Interviewer: The target is an erythromycin esterase family protein from Bacteroidota: MRHIRIMLSVAFALCLSPGFAQTFTQTELDQVLKETKKYPVVGLGEAEHFYKGYYNAKFEILKHLVEHKSIDIIALEASMNVTALLNDYITGAIDLDLQRILPALNEPYSLEKAGLYDCAEMVGIINWLKEYNKNKRKKIKLIGFDCQNYSIPLDSLRHNTPDSLKYKLTDTRYMLDSSLYAILKNSPSVITTPQWLERFKKARQNIVDLKTMIENDKNRQLFTELEQFTFFWTDPGFRRDSLMYENLKKHIDKKSHILIWAASYHLENDPKYKVIKKMGVFIKEDYPSYYYIIGVTGYADKNKPKLIYPLEKVDSGKYNMIIRVNRGERCKILTADNQ

The starting design is a 94-residue minibinder: NEEEKKFVKYFKDLFKEALFQSFFVSQEDEEEIDKLYDEFLDMLVKFYGLEEEGKKYSRKEREKLLYEFMRKNEQARKVLIPLIIHFIYKKFKF

Structure prediction before any mutation:
């Protein structure tokens, strides 16, 4: 009687997910939980962004870890300030139109319509987190650690900036919009001029000046992203991963359990990159006993298309665990027609 | 020569970092990464006019031409990230 009820419940849950089979068995998901639950920081990477198979596999793992209470914080490779809005949504503080907001995580001023989180799969994950949190005393939190959105910080600053200083925000917006628009032209000729570089320097100076005049506890994160954004584009050292680490490590302590959702490239412990140091190398150096790294990837040979052994424990080199899945189709970018 | 090797490693690493930020290429797809790197290198040497007309150049020869140019041109070094993003946008534009 009791085992029949349990088996029927499992079969019913699988039938509620029409159009595909589950990626993992319960035993495989339980193995991931067993390996990761003692680690304050778990990296959950994908070999490439915006593939349905990778996102669905990572979501199955995320759900299992959340349901077994082994994580408190989900950290995204995404704008810290756009992700802060998503956190307010999943904790019930605000309502959002996700199909309108998720494109801001792509910030078109780096890569227009590249697709990162603006897909149905991500809508499903965010709404699942909102539903999970609905009746929980301790809510799952969402944070971002990337610095590639300037539009949201500038708009947010404007609300509480004295009218006499608002021209600095308007001028900064114009300088950044104009400079990034030049990247979209058919020729790099504008980018290679001294005037282009000088415009970025002026925008950065405006942000620094505003910060000294109006920074407070409420807007500090807005200025952090703006400063990091203007630094990133003209820094030949390419210190994006170092900046992402600085933003992420503020949340790392012995009692927190963080799941990092990002490209495997940023998460792996590969010290061979001595010229450009990856975020995962910083984490492993500073927190060597805290960090468990999962890489979700596909097959090396596309003539071997089948998922045979999705979980593979490896030594503590680049990854602790490699999970091989069919990457599936590329995700579809959300549009107004798909709302 | 040692400075050239350091530059080429830096330049390749910089391109790879920006490429993986772009969302289109798996870090495990080494053939596609190599193909895109050659295309970007070709775009830069042609844009800066570093090749002699009618002469064919290997990858190593193009890398050397770029190194000698970038060593002398701080402005060009400071805009490498925007140039890589421009290349990626044009390559993968809709």
């Amino acid at each position: 009687m009791r085992h029949i009820r349990i088996m029927l419940s499992v079969a019913f849950a699988l039938c509620l997910s029409p159009g595909f089979a589950q990626t993992f068995t319960q035993t495989e998901l339980d193995q991931v939980l067993k390996e990761t639950k003692k680690y304050p920081v778990v990296g959950l990477g994908e070999a490439e962004h915006f593939y349905k198979g990778y996102y669905n596999a990572k979501f199955e793992i995320l759900k299992h870890l959340v349901e077994h209470k082994s994580i408190d914080i989900i950290a995204l490779e995404a704008s810290m300030n756009v992700t802060a809005l998503l956190n307010d949504y999943i904790t019930g503080a605000i309502d959002l139109d996700l199909q309108r907001i998720l494109p801001a995580l792509n910030e078109p001023y780096s890569l227009e319509k590249a697709g990162l989180y603006d897909c149905a799969e991500m809508v499903g994950i965010i709404n699942w987190l909102k539903e999970y949190n609905k009746n929980k005393r301790k809510k799952i939190k969402l944070i971002g650690f990337d610095c590639q959105n300037y539009s949201i910080p500038l708009d947010s600053l404007r609300h509480n900036t004295p009218d006499s200083l608002k021209y600095k925000l308007t001028d900064t917006r114009y300088m950044l919009d104009s400079s990034l628009y030049a990247i979209l032209k058919n020729s790099p000729s504008v980018i290679t001029t001294p005037q282009w570089l000088e415009r970025f320097k002026k925008a950065r100076q405006n942000i620094v000046d505003l910060k000294t005049m109006i920074e407070n506890d409420k807007n500090r994160q807005l200025f952090t992203e703006l400063e990091q954004f203007t630094f990133f584009w003209t820094d030949p050292g390419f210190r994006r991963d170092s900046l992402m680490y600085e933003n992420l490590k503020k949340h790392i302590d012995k009692k927190s359990h963080i799941l990092i959702w990002a490209a495997s490239y940023h998460l792996e412990n590969d010290p061979k990159y001595k010229v450009i140091k990856k975020m995962g190398v910083f984490i492993k150096e500073d927190y060597p006993s805290y960090y468990y790294i999962i890489g979700v990837t596909g097959y090396a040979d596309k003539n071997k298309p089948k998922l045979i052994y999705p979980l593979e424990k490896v030594d503590s080199g680049k990854y602790n665990m490699i999970i091989r899945v069919n990457r599936g189709e590329r995700c579809k970018i959300l549009t107004a027609d798909n709302q | 020569n040692e400075e050239e090797k350091k530059f080429v490693k830096y330049f390749k690493d910089l391109f790879k970092e920006a490429l993986f930020q772009s969302f289109f290429v798996s870090q495990e797809d080494e053939e596609e990464i190599d193909k895109l790197y050659d295309e970007f290198l070709d775009m830069l040497v042609k844009f800066y006019g570093l090749e002699e007309e009618g002469k064919k150049y290997s990858r190593k020869e193009r890398e050397k031409l770029l190194y000698e140019f970038m060593r002398k041109n701080e402005q060009a070094r400071k805009v490498l990230i925007p140039l890589i993003i421009h290349f990626i946008y044009k390559k993968f534009k809709f």

Where do they meet?

Designer: The binder's first helix lies against target F238, Y265 and I276, and the following loop reaches target E48 and H49. Its fourth helix, helped by the second, covers a largely nonpolar patch including target I183, P188, I191 and W196. All structures and effects of swaps described here are computed rather than measured.

Interviewer: What happens with F20->Y/E28->L?

Designer: Binder F20 rests against target Y265, and binder E28 hydrogen-bonds to target T297. The predicted effect is neutral, so the starting design remains the parent, the best design so far. Tyrosine keeps the Y265 contact, while leucine finds no steady partner. Binder F23 also loses contacts, and it is unclear why these losses cost so little.

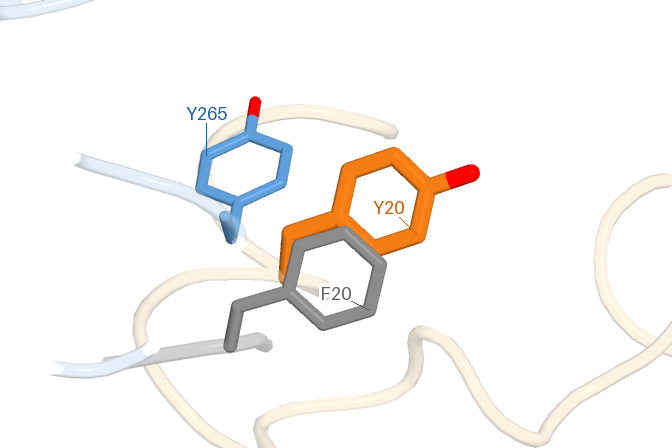
Binder F20->Y beside target Y265, with the old side chain gray, the new one orange and target residues blue. Only one of the repeated predictions is pictured each time, with dashes for its possible hydrogen bonds; the text follows the consensus of the predictions, so the two can differ.

Interviewer: And F47->L, in the second helix?

Designer: Binder F47 sits against target P188, S189 and T192. The variant is predicted to bind more tightly and becomes the parent. Leucine touches the same residues, so the contacts offer no clear explanation; perhaps a smaller nonpolar side chain fits this helical surface more easily.

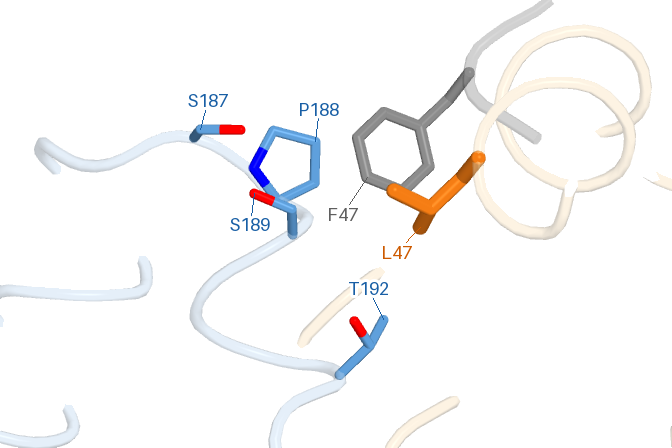
Binder F47->L beside target P188, S189 and T192.

Interviewer: What about V79->L, in the fourth helix?

Designer: Binder V79 nestles against target I191 and W196. The predicted effect is negative, so valine stays. Leucine touches target T192 instead, and nearby binder K78 and L83 each lose a contact. The longer side chain probably fits poorly in valine's space and disturbs its neighbors.

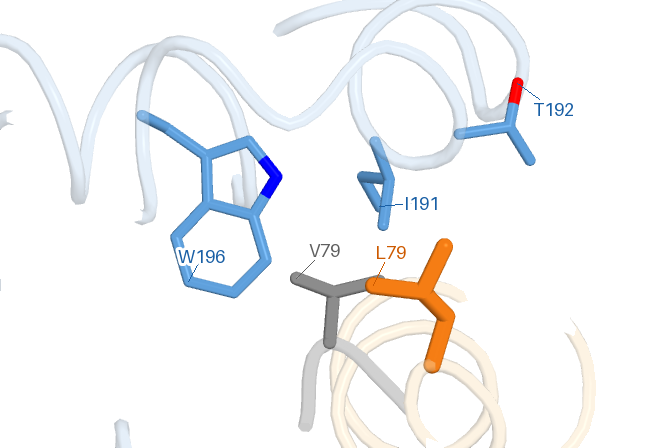
Binder V79->L with target I191, T192 and W196.

Interviewer: How does F23->G/I81->A fare?

Designer: Binder F23, in the loop, leans on target H49, while binder I81, in the fourth helix, only grazes target F232, W233, D235 and P236. The predicted effect is positive, and both swaps carry forward.

The binder shifts its pose. Glycine forms a backbone-to-backbone hydrogen bond with target H49, alanine meets target F238, and binder E17 gains a hydrogen bond to the backbone of target I276. Removing bulk may let the binder settle differently, but neither swap can be credited alone.

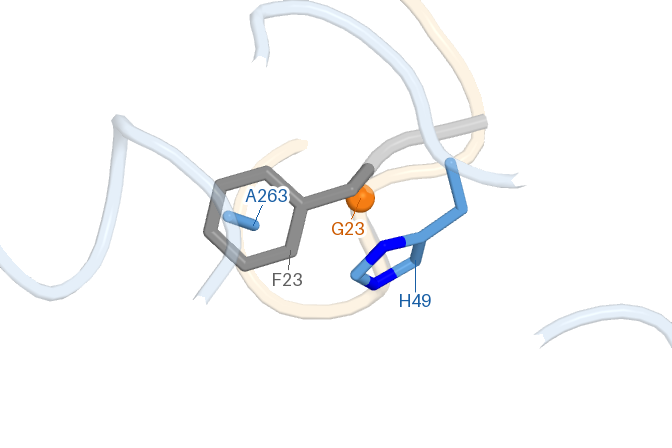
Binder F23->G near target H49 and A263, with the old binder overlaid on the new pose.

Interviewer: What does E17->F do in the first helix?

Designer: Binder E17 lies along the target loop of K274, V275 and I276, hydrogen-bonding to its backbone. This variant is predicted to bind far more weakly and is set aside. Phenylalanine touches target Y265 and I276, but cannot accept hydrogen bonds from backbone amides as a carboxylate does. Binder Y10 and L14 also lose contacts with that loop, suggesting that glutamate anchors this stretch of helix.

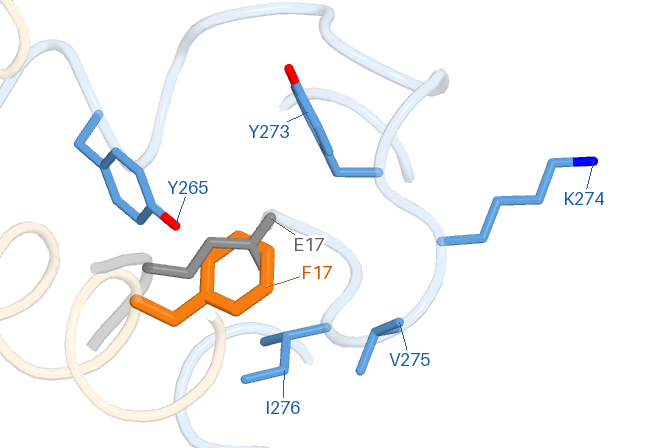
Binder E17->F with target Y265, K274, V275 and I276.

Interviewer: And next door, K16->E?

Designer: Binder K16 has no steady target partner. Predicted binding is essentially unchanged, and the parent stands. Glutamate only brushes target K274, probably too lightly for the charge reversal to matter.

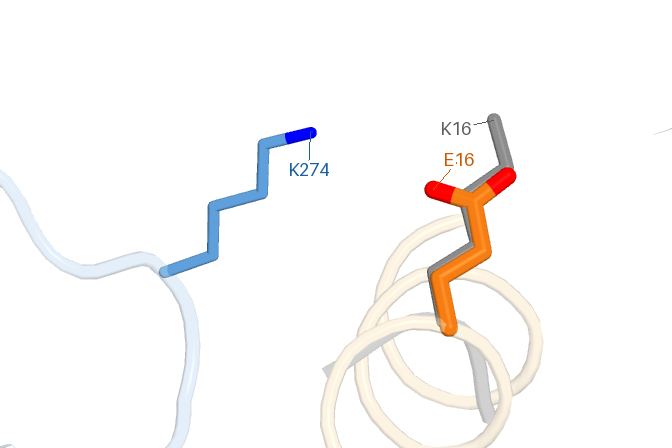
Binder K16->E near target K274.

Interviewer: Back in the loop, what comes of F24->L?

Designer: Binder F24 rests on target L116. The predicted effect is neutral, so phenylalanine stays. Leucine makes only glancing contact with target E48 and L116, which suggests the aromatic ring is not essential.

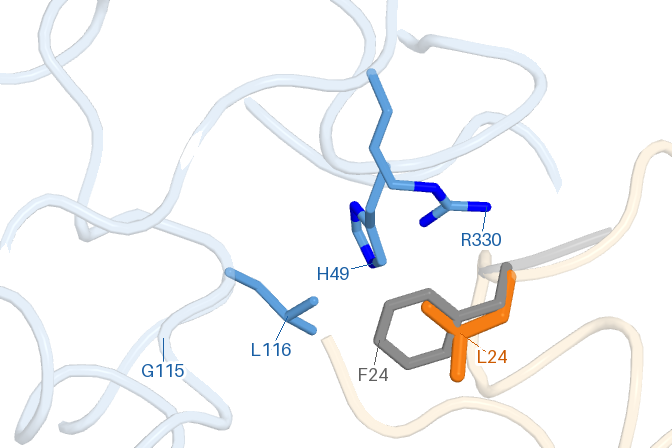
Binder F24->L near target H49, L116 and R330.

Interviewer: The next step is K9->D/S22->H. What follows?

Designer: Both are in the binder's first helix: K9 sits near the like-charged target K274, and the backbone of S22 hydrogen-bonds to target H49. The pair is predicted to bind about as tightly as the parent and is not kept. Aspartate removes the like-charge pairing but finds no steady partner. Histidine retains the H49 bond, plausibly because that bond uses the backbone.

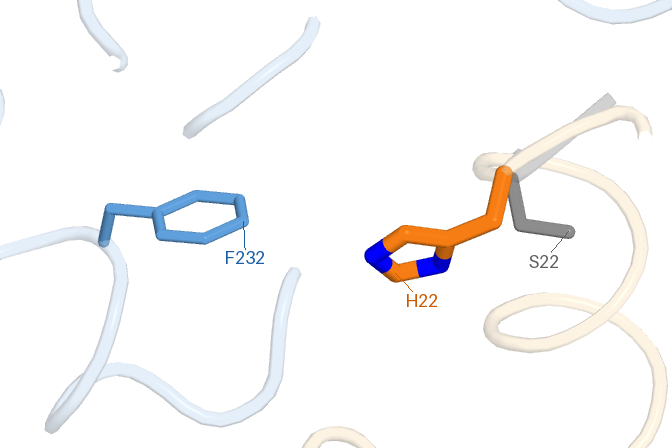
Binder S22->H with target F232.

Interviewer: What about G23->N/S26->F?

Designer: Binder G23 has its backbone bond with target H49, and binder S26 touches target E48. The prediction is weaker binding, so both swaps are dropped. Asparagine keeps the backbone bond and adds hydrogen bonds to target H49 and the backbone of E46. Phenylalanine meets target A47, E48 and A300.

Elsewhere, though, binder L14 loses target V275 and I276, and binder Q21 loses its hydrogen bond to target D241. Extra bulk in the loop may unsettle the first helix, although the swaps' separate roles are unknown.

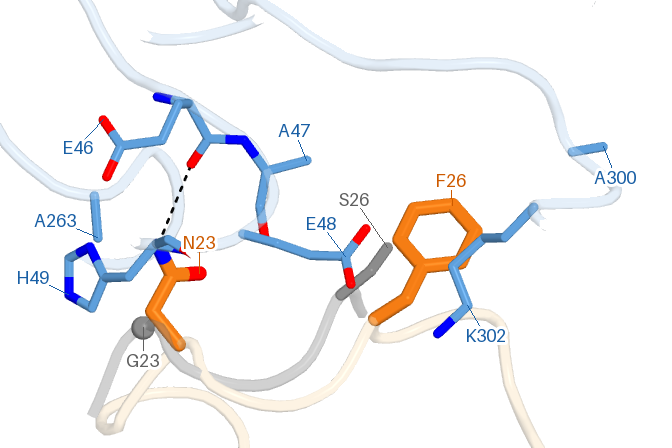
Binder G23->N/S26->F with target E46, A47, E48, H49 and A300.

Interviewer: How does F24->E compare with the parent?

Designer: Binder F24 again starts against target L116. Here the predicted effect is negative, and the parent is retained. Glutamate forms a salt bridge with target R330, but the L116 contact goes, as does the contact between binder V79 and target I191. Since leucine is tolerated, the position seems to prefer a nonpolar side chain; the salt bridge may not repay the cost of stripping water from a charge.

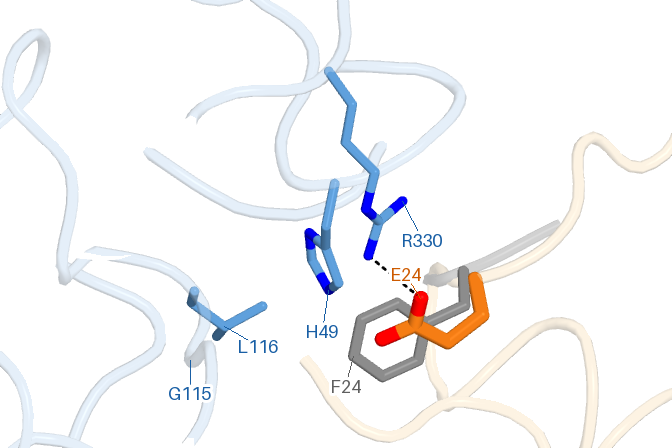
Binder F24->E near target H49, L116 and R330.

Interviewer: And E17->D/M70->L?

Designer: Binder E17 holds the backbone of target K274 through I276, while binder M70, in the third helix, has no lasting target contact. Little changes in predicted binding, so neither swap is adopted. Aspartate hydrogen-bonds to target Y265 and the backbone of V275 and I276, and leucine remains without a partner. A shorter carboxylate apparently does much the same job.

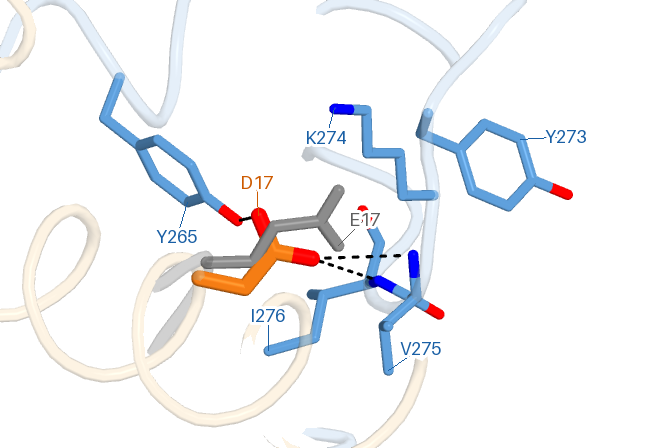
Binder E17->D with target Y265, K274, V275 and I276.

Interviewer: What happens with F20->I/F94->W?

Designer: Binder F20 lies against target Y265, and F94, at the binder's end, skims target K113. This step has a neutral predicted effect and leaves the parent in place. Isoleucine keeps the Y265 contact, while tryptophan spreads over target F50, K113, A114, R330 and I333. The contacts do not explain why that broader footprint brings no gain.

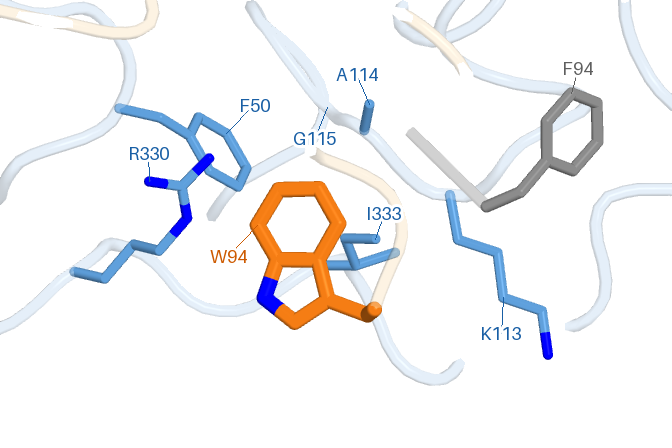
Binder F94->W near target F50, K113, A114, R330 and I333, with the old binder overlaid on the new pose.

Interviewer: And with F20->M/K93->W?

Designer: Binder F20 touches target Y265, and binder K93 forms a salt bridge with target E107. The variant is predicted to bind more tightly and becomes the parent. Methionine keeps the Y265 contact, and tryptophan trades the salt bridge for packing against target L111 and K113. Binder Q21 gains a hydrogen bond to the backbone of target F238, and binder Q27 gains one to target Y319.

The tryptophan may help by covering nonpolar surface, or flexible methionine may let its neighbors settle. This step cannot separate the two.

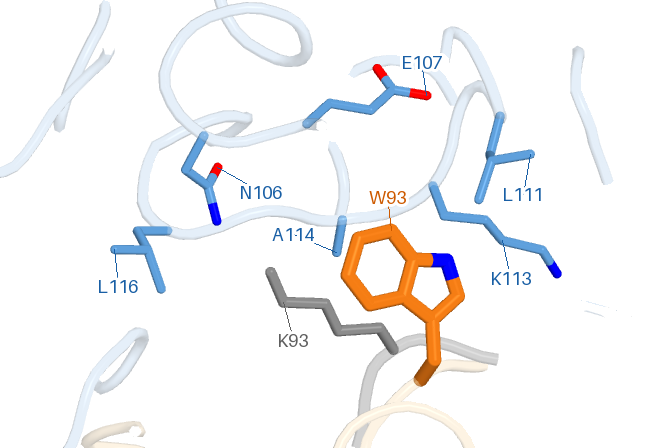
Binder K93->W with target E107, L111 and K113.

Interviewer: What does E17->F/F92->W do to this parent?

Designer: Binder E17 still hydrogen-bonds to the backbone of target K274 through I276, and binder F92 just grazes target R330. The predicted effect is strongly negative, so the parent stays. Phenylalanine contacts target F238, D241, Y265 and I276 without those hydrogen bonds, and tryptophan has no steady partner. Losing the carboxylate is the likely cause, since E17->F alone carries a large penalty in the earlier parent.

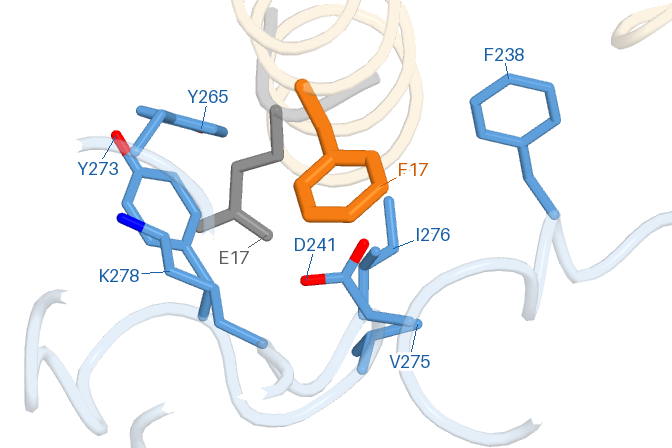
Binder E17->F with target F238, D241, Y265 and I276.

Interviewer: Which design ranks highest overall?

Designer: The one carrying F20->M/F23->G/F47->L/I81->A/K93->W. It is predicted to bind far more tightly than the start, with a confidently modelled interface. Its sequence is: NEEEKKFVKYFKDLFKEALMQSGFVSQEDEEEIDKLYDEFLDMLVKLYGLEEEGKKYSRKEREKLLYEFMRKNEQARKVLAPLIIHFIYKKFWF

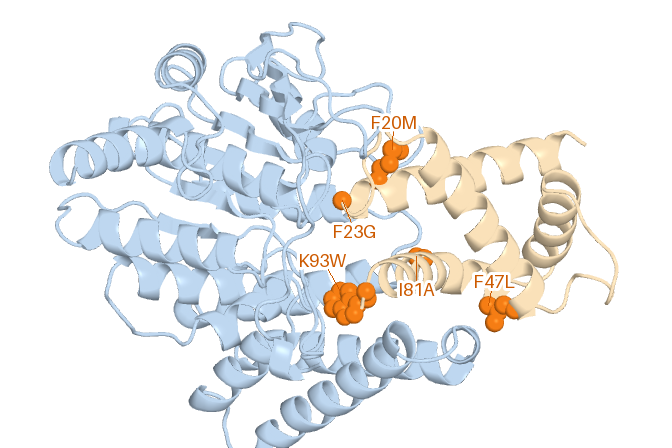
The whole final complex, with the target pale blue, the binder pale orange and side chains that differ from the start as orange spheres.

Interviewer: So what does this target want from a binder?

Designer: The predictions favor a carboxylate at binder position 17, facing the backbone of target K274 through I276. Binder position 20 accepts various hydrophobic side chains against target Y265, and position 24 does best with a nonpolar one near target L116. On the helical patch, they favor leucine over phenylalanine at binder 47 and valine over leucine at 79. Binder P82, I85, H86 and Y89 also line that face, though no swap tests them.

Small residues at binder 23 and 81 are favored as a pair, as are methionine at 20 and tryptophan at 93. The predictions argue against phenylalanine at 17, glutamate at 24, and enlarging 23 and 26 together, even though each of those changes makes new contacts.